# Designing a minibinder against a bacterial deaminase

The target is bacterial diaminohydroxyphosphoribosylaminopyrimidine deaminase.

Target sequence: MLKSHMLKALALSKSALPNCKPNPPVGCVLVDGDQIVSEGFTQPIGCNHAEVEALNKYSGSMDNITAYVTLEPCSFVGRTPACAETLVKSGIKKVVVAMLDPDPRNRGKGIAILREAGVEVEVGLCSEQVSEFLTPYLGKS

Starting binder sequence: QYDYEENEEDLTPEEREDERRLQELVRRYKRVKEERGINVSDPEYQEVFREMFEYSQRVKARIARRRQQ

Modelled complex:
């Protein structure tokens, strides 16, 4: 796990503002070995989340891909499958998450979907830096 | 999370049909998930996931174009 990849995801997440509101600004990178091969950030409301943007832009094998995402992937089904389920369907092997979603409707559930499907999940990389930026945009309902 | 709803009066007949198909796929997807769980090897799960994802991406592309004016 490399902090630089999560810090890149964090930097991308800032590009989501202000158009992503009221959804939180999230960033995601896909990494093959040491190389970032795709990037995504939360699109305007009604459009894709960071994870789906990164997955849509990548067409190679998922066998050696690790996703770095700033916020726990969502577990809800709205107008699309949940982001956690989309990651599972992609065949990704490993996901690194900076922070859990504090929303009790999602907290831990996105992680659980991934782990129950056999995806390796690490939580906490760069969590202090990510939460400092992201927390003001979370929990406001 | 908030979702975007377009004004139905602004949609073409084709776009309204896309919305209807998407809503039906969402209902079917939720039913399949409730009955079978998240099982990527299940043919029904695979089919409904693919269709829902495809239609949702068409709708999101439309919303993105309208936001750019």
């Amino acid at each position: 796990m490399l902090k630089s990849h999560m810090l890149k995801a964090l930097a991308l997440s800032k590009s989501a503002l202000p158009n992503c509101k009221p959804n939180p600004p999230v960033g995601c990178v896909l990494v093959d070995g040491d190389q970032i091969v795709s990037e995504g950030f939360t699109q305007p409301i009604g459009c894709n989340h960071a994870e789906v943007e990164a997955l849509n832009k990548y067409s190679g094998s998922m066998d050696n891909i690790t996703a770095y995402v700033t916020l726990e992937p969502c577990s809800f089904v709205g107008r699309t499958p949940a982001c956690a389920e989309t990651l599972v369907k992609s065949g990704i092997k490993k996901v690194v998450v900076a922070m859990l979603d504090p929303d009790p409707r999602n907290r831990g559930k996105g992680i659980a979907i991934l782990r129950e499907a056999g995806v390796e999940v690490e939580v906490g990389l760069c969590s202090e830096q990510v939460s400092e930026f992201l927390t003001p945009y979370l929990g406001k309902s | 999370q908030y979702d975007y709803e377009e004004n139905e009066e602004d949609l073409t007949p084709e776009e309204r049909e896309d919305e209807r198909r998407l809503q039906e796929l969402v209902r079917r997807y939720k039913r399949v998930k409730e009955e079978r769980g998240i099982n990527v090897s299940d043919p029904e799960y695979q089919e409904v996931f693919r269709e829902m994802f495809e239609y949702s991406q068409r709708v999101k592309a439309r919303i993105a174009r309208r936001r750019q004016q």

All structures and binding effects here are a prediction model's presumably reasonable estimates, not measurements.

## The binder's loops and helix faces

Trial 1. Binder Tyr4 rests on target Ile45, Val40 on target Val88 and Lys89, and Phe49 on target Pro81, Glu85, Thr86 and Lys89. True or false: Tyr4Pro, Val40Pro and Phe49Tyr together weaken binding?

Result: True, predicted binding weakens, and no reliable pose emerges. The prolines may distort their loops, or the added hydroxyl may crowd a snug site. The parent sequence, meaning the best design so far, changes only when a trial improves on it.

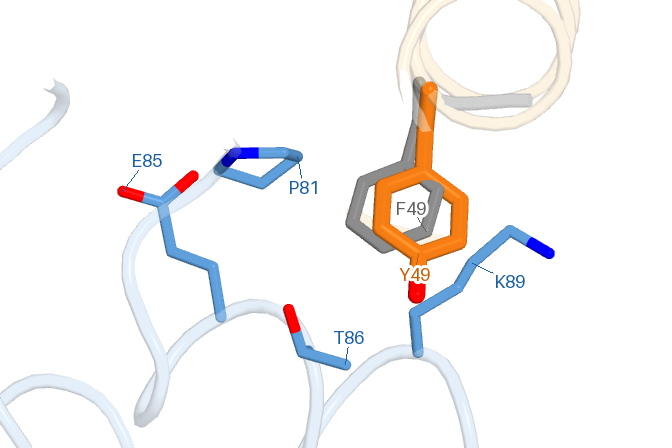
Phe49Tyr overlaid on the parent pose, with the old side chain gray, the new one orange, and target Pro81, Glu85, Thr86 and Lys89 blue. These views use one predicted model apiece and draw its polar contacts as dashes; some don't hold up in repeat predictions, and the text doesn't count them.

Trial 2. Binder Gln1 hydrogen-bonds to target His49, Asp3 contacts target Arg79, and Gln46 grazes target Lys89. How would Gln1Leu, Asp3Glu and Gln46Tyr change the interaction?

Result: They likely wouldn't change its predicted strength. Leu1 meets target Phe76, Glu3 adds a hydrogen bond to the target's Arg79 backbone, and Tyr46 lies against Lys89. These contacts may be too exposed to add much.

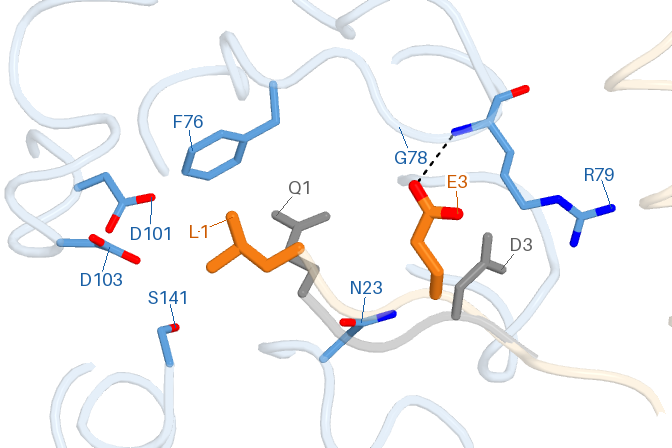
Gln1Leu and Asp3Glu near target Phe76 and Arg79.

Trial 3. Binder Tyr2 touches target Pro22, Asn23 and Ile45, and Tyr4 also touches Ile45. In helix 2, Arg67 contacts target Pro44 and bonds to the Ile45 backbone. Verdict on Tyr2Leu, Tyr4Thr and Arg67Met?

Result: Neutral, as modelled. Leu2 and Thr4 make no lasting contact, Met67 keeps target Pro44, and binder Met52 reaches target Arg79. Neither aromatic ring seems essential.

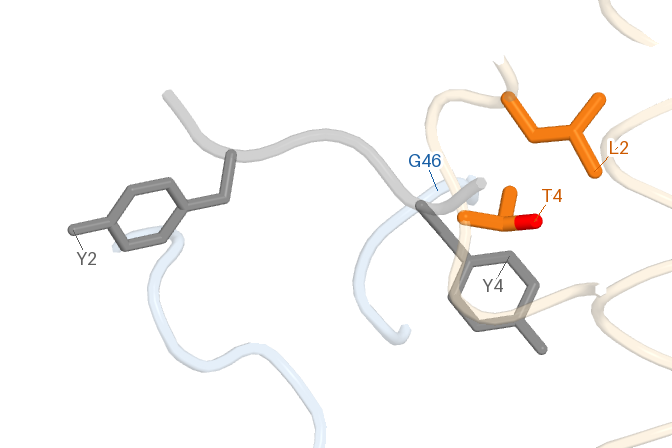
Tyr2Leu and Tyr4Thr near target Gly46, with the old binder overlaid on the new pose.

Trial 4. On helix 2, binder Gln57 hydrogen-bonds to target Asn48 and Asn56. Lys60 bonds to the target's Cys47 backbone and touches Asn48 and Thr80. True or false: Gln57Arg with Lys60Gln makes a weaker binder?

Result: True, it is predicted to be weaker, with no dependable pose. Glutamine both donates and accepts hydrogen bonds, so the longer, donor-only arginine may match the target's asparagines poorly. Lys60Gln could also contribute.

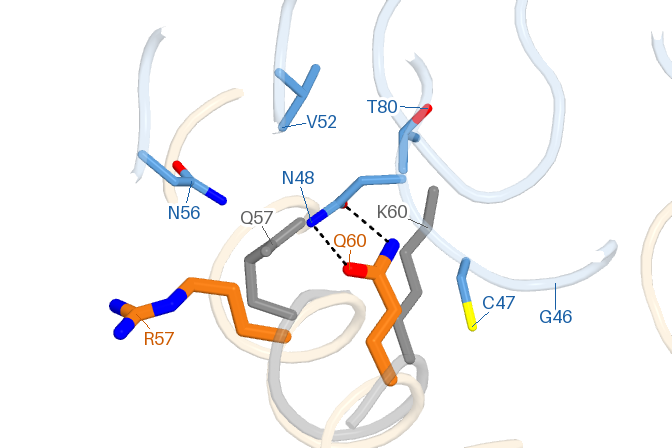
Gln57Arg and Lys60Gln beside target Cys47, Asn48 and Asn56.

Trial 5. Binder Asp3 lies against target Arg79, and Lys30, in helix 1, against target Val77. How would Asp3Glu and Lys30Glu change the interaction?

Result: Predicted binding barely shifts. Glu3 again bonds to the target's Arg79 backbone, and Glu30 still touches Val77. That contact probably uses the side chain's carbon stem, whatever its charge.

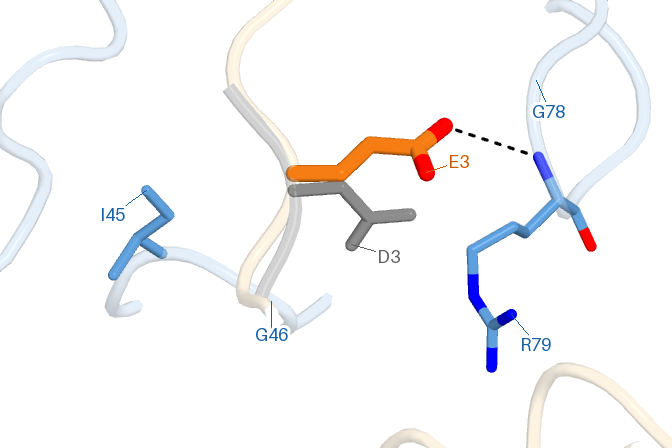
Asp3Glu beside target Gly78 and Arg79.

## Around target Glu85 and the Arg79 loop

Trial 6. Binder Lys33, in helix 1, touches target Val77 and forms a salt bridge with Glu85. Gln46, in helix 2, brushes target Lys89. Verdict on Lys33Arg and Gln46Asn?

Result: Strongly beneficial in the prediction, and both mutations enter the parent sequence. Arg33 keeps lysine's contacts and adds a hydrogen bond to the target's Ser75 backbone. Asn46 settles against target Lys89, and binder Lys60 gains a bond to the target's Gly46 backbone. Arginine's broad guanidinium group plausibly helps by holding two partners at once, though Asn46 may share the credit.

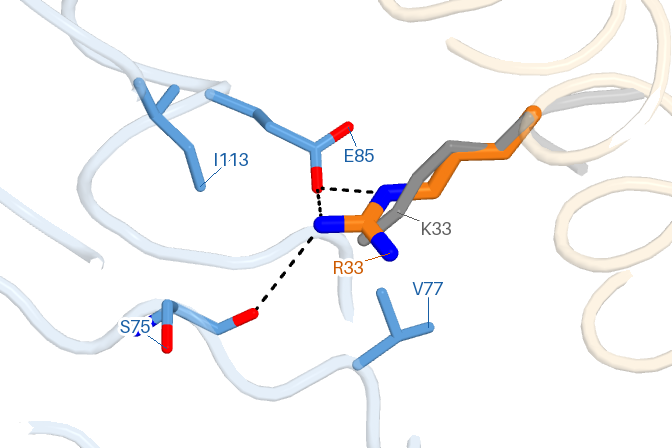
Lys33Arg among target Ser75, Val77 and Glu85.

Trial 7. Binder Glu5, in the opening loop, and Gln23, in helix 1, have no stable target partners. Lys60 bonds to the target's Gly46 and Cys47 backbones and touches Asn48 and Thr80. True or false: Glu5Arg, Gln23Asp and Lys60Ala weaken binding?

Result: False, predicted binding strengthens, and all three join the parent sequence. Arg5 lies against target Arg79 despite their like charges, Asp23 grazes it, and Ala60 nearly lets go of the target. Binder Tyr4 bonds through its backbone to target Arg79, and Asn46 now hydrogen-bonds to target Lys89. Arginines can stack, and Asp23 may ease their repulsion, but no single cause is isolated.

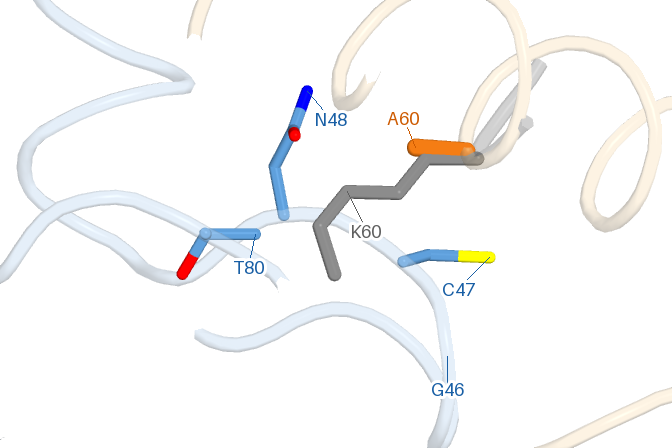
Lys60Ala opposite target Gly46, Cys47 and Asn48.

Trial 8. Binder Leu22 contacts target Arg79, Met52 covers target Thr80 and Pro81, and Ile63 meets target Gly46 and Cys47. How would Leu22Asn, Met52Arg and Ile63Asn change the interaction?

Result: Little change is predicted, so the parent sequence stays. All three bond to target backbone: Asn22 at Arg79, Arg52 at Gly78 and Thr80, and Asn63 at Gly46. Arg52 also forms a salt bridge with target Glu85, but binder Arg33 loses target Ser75 and Val77. Gains and losses may cancel.

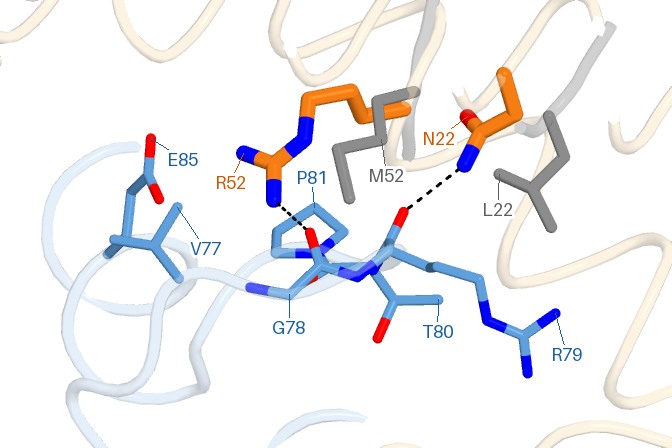
Met52Arg and Leu22Asn around target Gly78, Arg79, Thr80 and Glu85.

Trial 9. Binder Arg5 leans on target Arg79, Phe49 sits among target Pro81, Glu85, Thr86 and Lys89, and Gln57 links target Asn48 and Asn56. Verdict on Arg5Gln, Phe49Asn and Gln57Arg?

Result: Severely detrimental in the prediction, leaving the binder's placement uncertain. Small, polar asparagine probably cannot replace the phenyl ring's packing, and Gln57Arg is again a suspect.

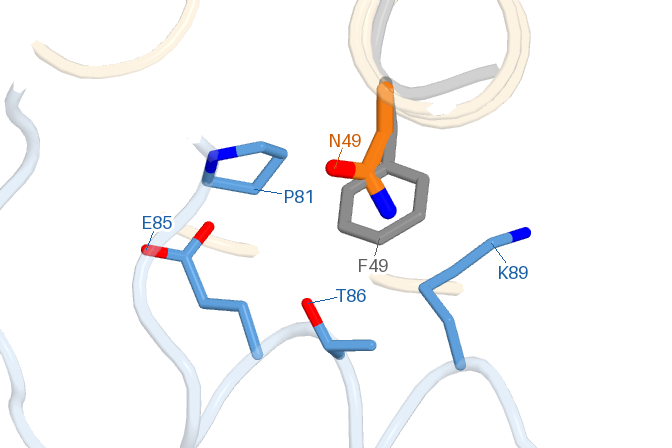
Phe49Asn overlaid on the parent pose, beside target Pro81, Glu85, Thr86 and Lys89.

Trial 10. Binder Tyr29 touches target Val77 and Pro81 and hydrogen-bonds to Glu85. Arg33 holds target Ser75, Val77 and Glu85, while Arg5 meets target Arg79. True or false: Arg5Tyr, Tyr29Ile and Arg33Ile weaken binding?

Result: True, modelled binding is much weaker, and no trustworthy pose remains. Isoleucine side chains cannot hydrogen-bond, so helix 1 presumably loses its polar grip on target Glu85.

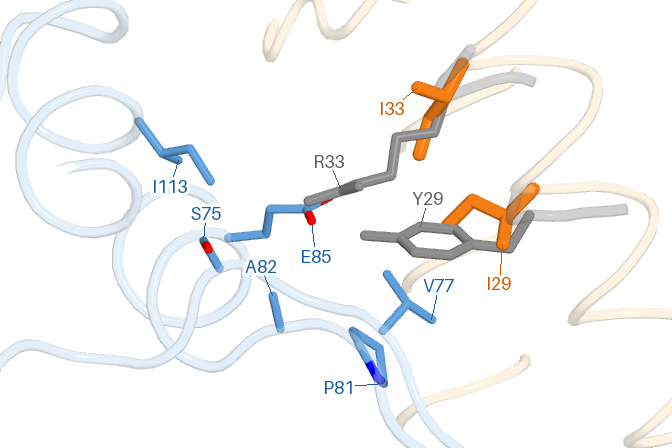
Arg33Ile and Tyr29Ile overlaid on the parent pose, near target Ser75, Val77 and Glu85.

## Helix 2 and the contacts flanking it

Trial 11. Binder Met52 rests on target Thr80 and Pro81, while Arg67 engages target Pro44 and the Ile45 backbone. How would Met52Ala and Arg67Glu change the interaction?

Result: They would greatly weaken it, by prediction. Neither new residue keeps a steady hold on the target. Alanine probably leaves a gap, and glutamate cannot donate arginine's hydrogen bond. Trial 3 tolerates losing that bond, which points toward the gap or the new negative charge.

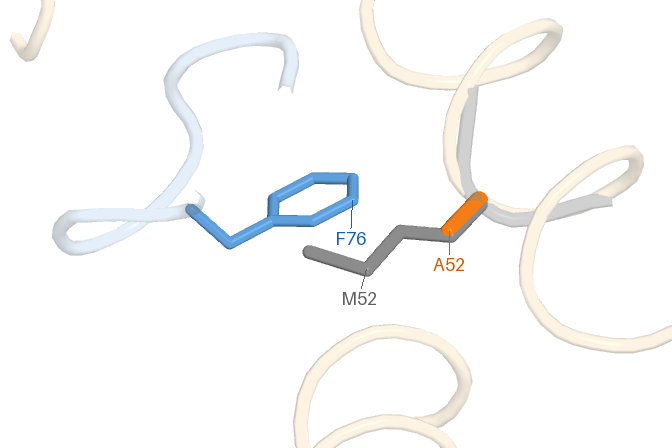
Met52Ala with target Phe76, the old binder overlaid on the new pose.

Trial 12. Binder Arg5 contacts target Arg79, Asn46 hydrogen-bonds to target Lys89, and Gln57 to target Asn48 and Asn56. Verdict on Arg5Gln, Asn46Ser and Gln57Met?

Result: Detrimental, as computed. Ser46 preserves its bond, but Met57 merely rests against target Asn48 and Val52. Gln5 disengages, and binder Tyr4 loses its bond to target Arg79, although Ser56 gains one to that residue's backbone. The lost polar contacts likely outweigh the replacements.

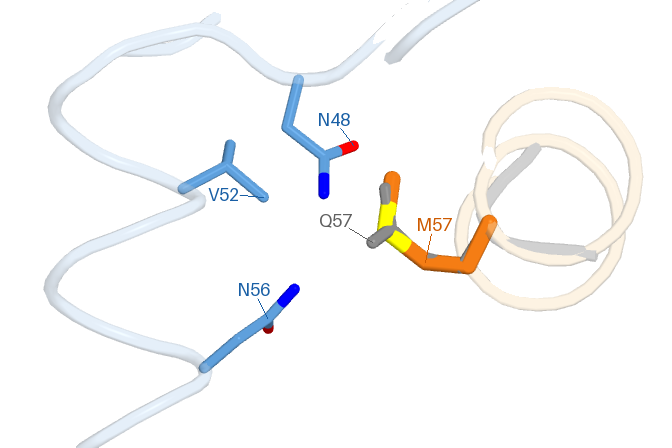
Gln57Met beside target Asn48, Val52 and Asn56.

Trial 13. Binder Arg5 touches target Arg79, Asp23 skims it, and Arg33 spans target Ser75, Val77 and Glu85. True or false: restoring the starting residues with Arg5Glu, Asp23Gln and Arg33Lys weakens binding?

Result: True, predicted binding falls sharply. Lys33 keeps the salt bridge to target Glu85 but misses Ser75 and Val77. Glu5 and Gln23 find no partner, and target Arg79 loses its bond with binder Tyr4 and its contact with Val26. The salt bridge alone apparently cannot replace this network.

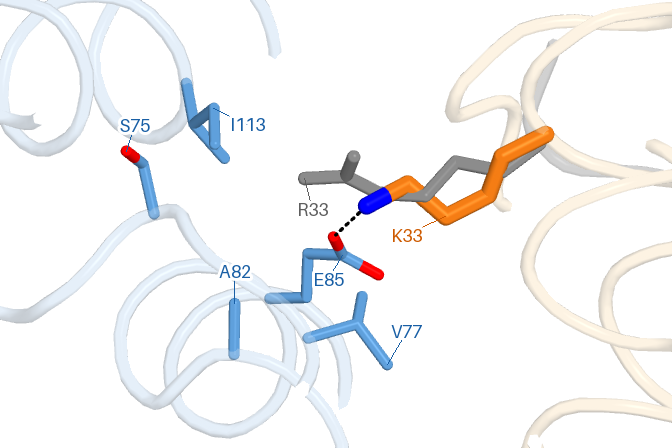
Arg33Lys near target Ser75, Val77 and Glu85.

Trial 14. Binder Tyr55 has no persistent target contact, while Ile63 lies on target Gly46 and Cys47. How would Tyr55Phe and Ile63Asn change the interaction?

Result: They are expected to weaken it. Phe55 stays unengaged, Asn63 bonds to the target's Gly46 backbone but leaves Cys47, and binder Met52 reaches target Arg79. The bond may not repay the lost nonpolar packing, and the contacts do not explain any effect of Phe55.

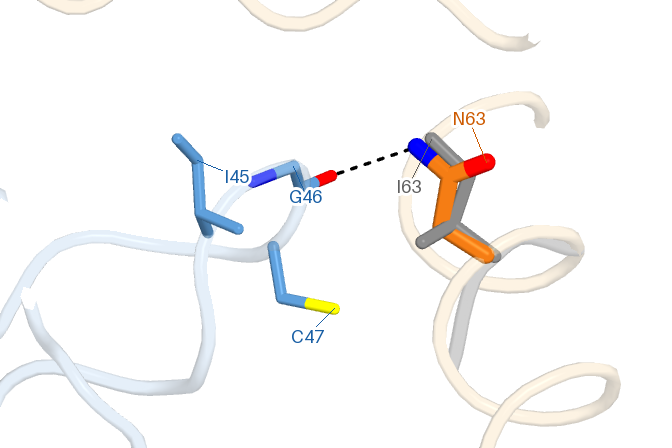
Ile63Asn beside target Ile45, Gly46 and Cys47.

Trial 15. Binder Met52 covers target Thr80 and Pro81, and Ile63 covers target Gly46 and Cys47. Verdict on Met52Arg and Ile63Asn?

Result: Detrimental in the model. Arg52 and Asn63 form their trial 8 backbone bonds, but Arg52 misses target Pro81 and Glu85. Binder Tyr29, Arg33 and Asn46 each lose a contact, while Tyr2 and Val26 gain some. Only Leu22Asn separates this design from trial 8, so it helps in this background, perhaps by steadying the target's Arg79 loop.

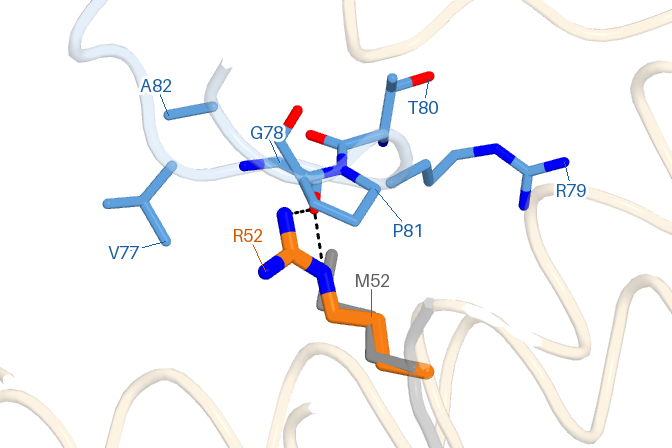
Met52Arg beside target Gly78, Thr80 and Pro81.

Trial 16. Binder Leu22 touches target Arg79, Met52 touches target Thr80 and Pro81, and Arg67 holds target Pro44 and Ile45. True or false: Leu22Asn, Met52Arg and Arg67Leu make a weaker binder?

Result: False; its predicted binding barely shifts. Asn22 and Arg52 repeat their trial 8 contacts, and binder Arg33 again loses target Ser75 and Val77. Leu67 retains target Pro44, suggesting that nonpolar contact can suffice there. The parent sequence stays.

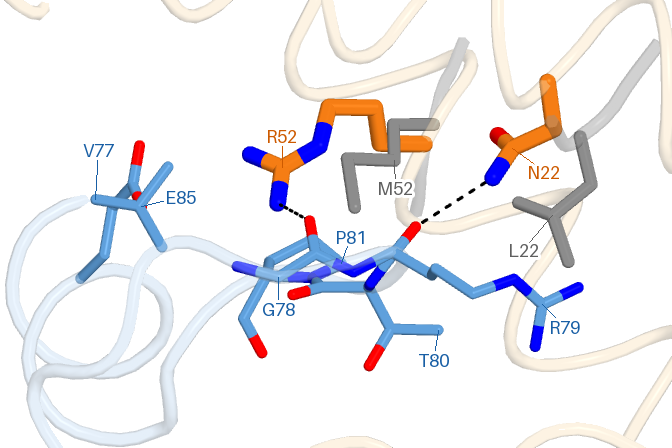
Met52Arg and Leu22Asn near target Gly78, Arg79, Thr80 and Glu85.

## Along the target helix from Glu85 to Lys89

Trial 17. Binder Tyr45 hydrogen-bonds to target Glu85 and Asn46 to target Lys89, while Met52 rests on target Thr80 and Pro81. How would Tyr45Ser, Asn46Ile and Met52Trp change the interaction?

Result: They would weaken modelled binding. Ser45 and Ile46 lose those bonds. Trp52 spreads over target Val77, Pro81 and Ala82 and bonds to the Gly78 backbone, but binder Tyr29 leaves target Pro81 and Val40 leaves target Lys89. The bulky ring may displace neighbors without repaying the missing bonds.

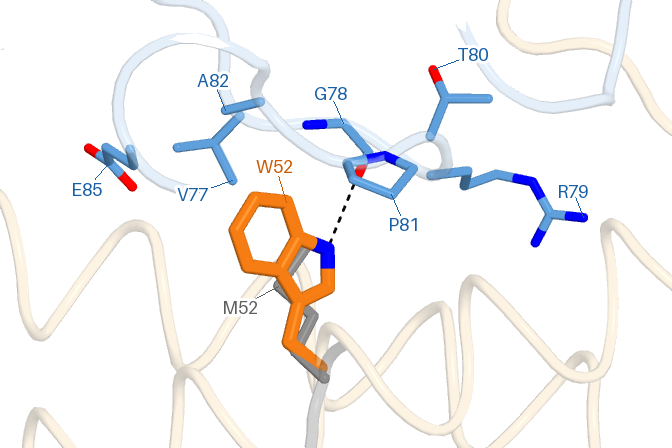
Met52Trp among target Val77, Gly78, Pro81 and Ala82.

Trial 18. Binder Arg5 meets target Arg79, Val40 in the connecting loop touches target Val88 and Lys89, and Asn46 bonds to that lysine. Verdict on Arg5Glu, Val40Leu and Asn46Gln?

Result: Detrimental, by prediction. Glu5 disengages, and binder Tyr4 loses target Gly46 and Arg79. Leu40 keeps only target Val88, and Gln46 just grazes Lys89. Longer side chains may fit poorly here, though the loosened opening loop could also explain the decline.

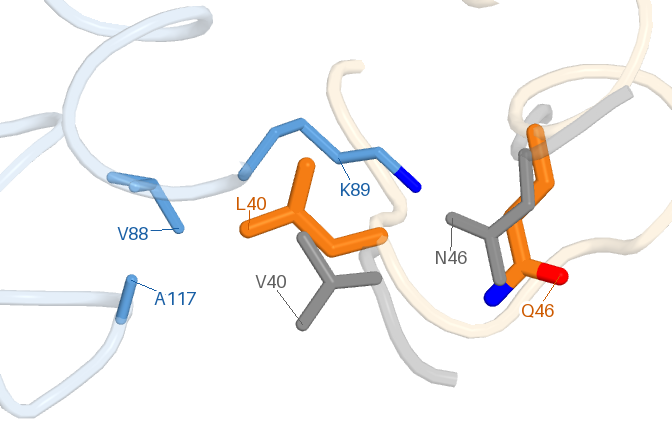
Val40Leu and Asn46Gln beside target Val88 and Lys89.

## What this target wants from a binder

The best design comes from trial 7 and carries Glu5Arg, Gln23Asp, Lys33Arg, Gln46Asn and Lys60Ala. It is predicted to bind far better than the start, with a confidently modelled interface.

Final binder sequence: QYDYRENEEDLTPEEREDERRLDELVRRYKRVREERGINVSDPEYNEVFREMFEYSQRVAARIARRRQQ

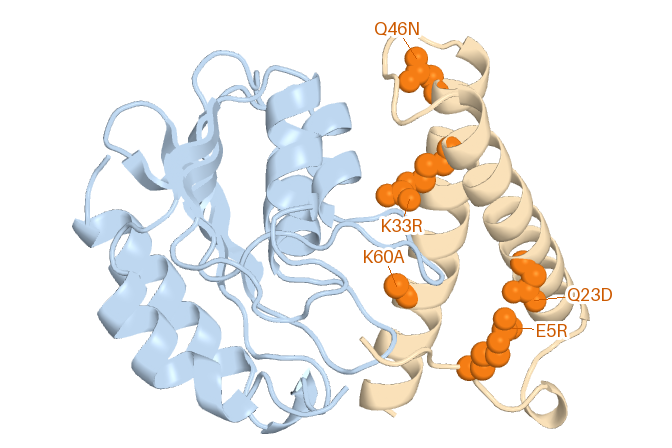
The final complex, with the target pale blue, the binder pale orange and the mutated side chains as orange spheres.

The predictions favor a nonpolar center, with binder Phe49 and Met52 over target Pro81, surrounded by well-placed polar groups. Binder Tyr29, Arg33 and Tyr45 converge on target Glu85, and arginine also reaches the target's Ser75 backbone, which lysine misses. A short polar residue at binder position 46 suits target Lys89, and glutamine at 57 suits target Asn48 and Asn56. Binder Arg5, Glu19, Leu22 and Val26 gather around target Arg79. Every trial replacing Arg5 fares worse, although, as throughout, other mutations accompany the change.

The first three binder residues and position 30 appear tolerant, position 60 can be small, and position 67 accepts methionine or leucine.

The predictions disfavor designs that put prolines in the binder's loops, add polarity at 49, shrink 52, replace Gln57 or strip away target Glu85's partners. Arginine at 52 breaks even only alongside Asn22, a reminder that extra hydrogen bonds may offer little when they cost existing contacts.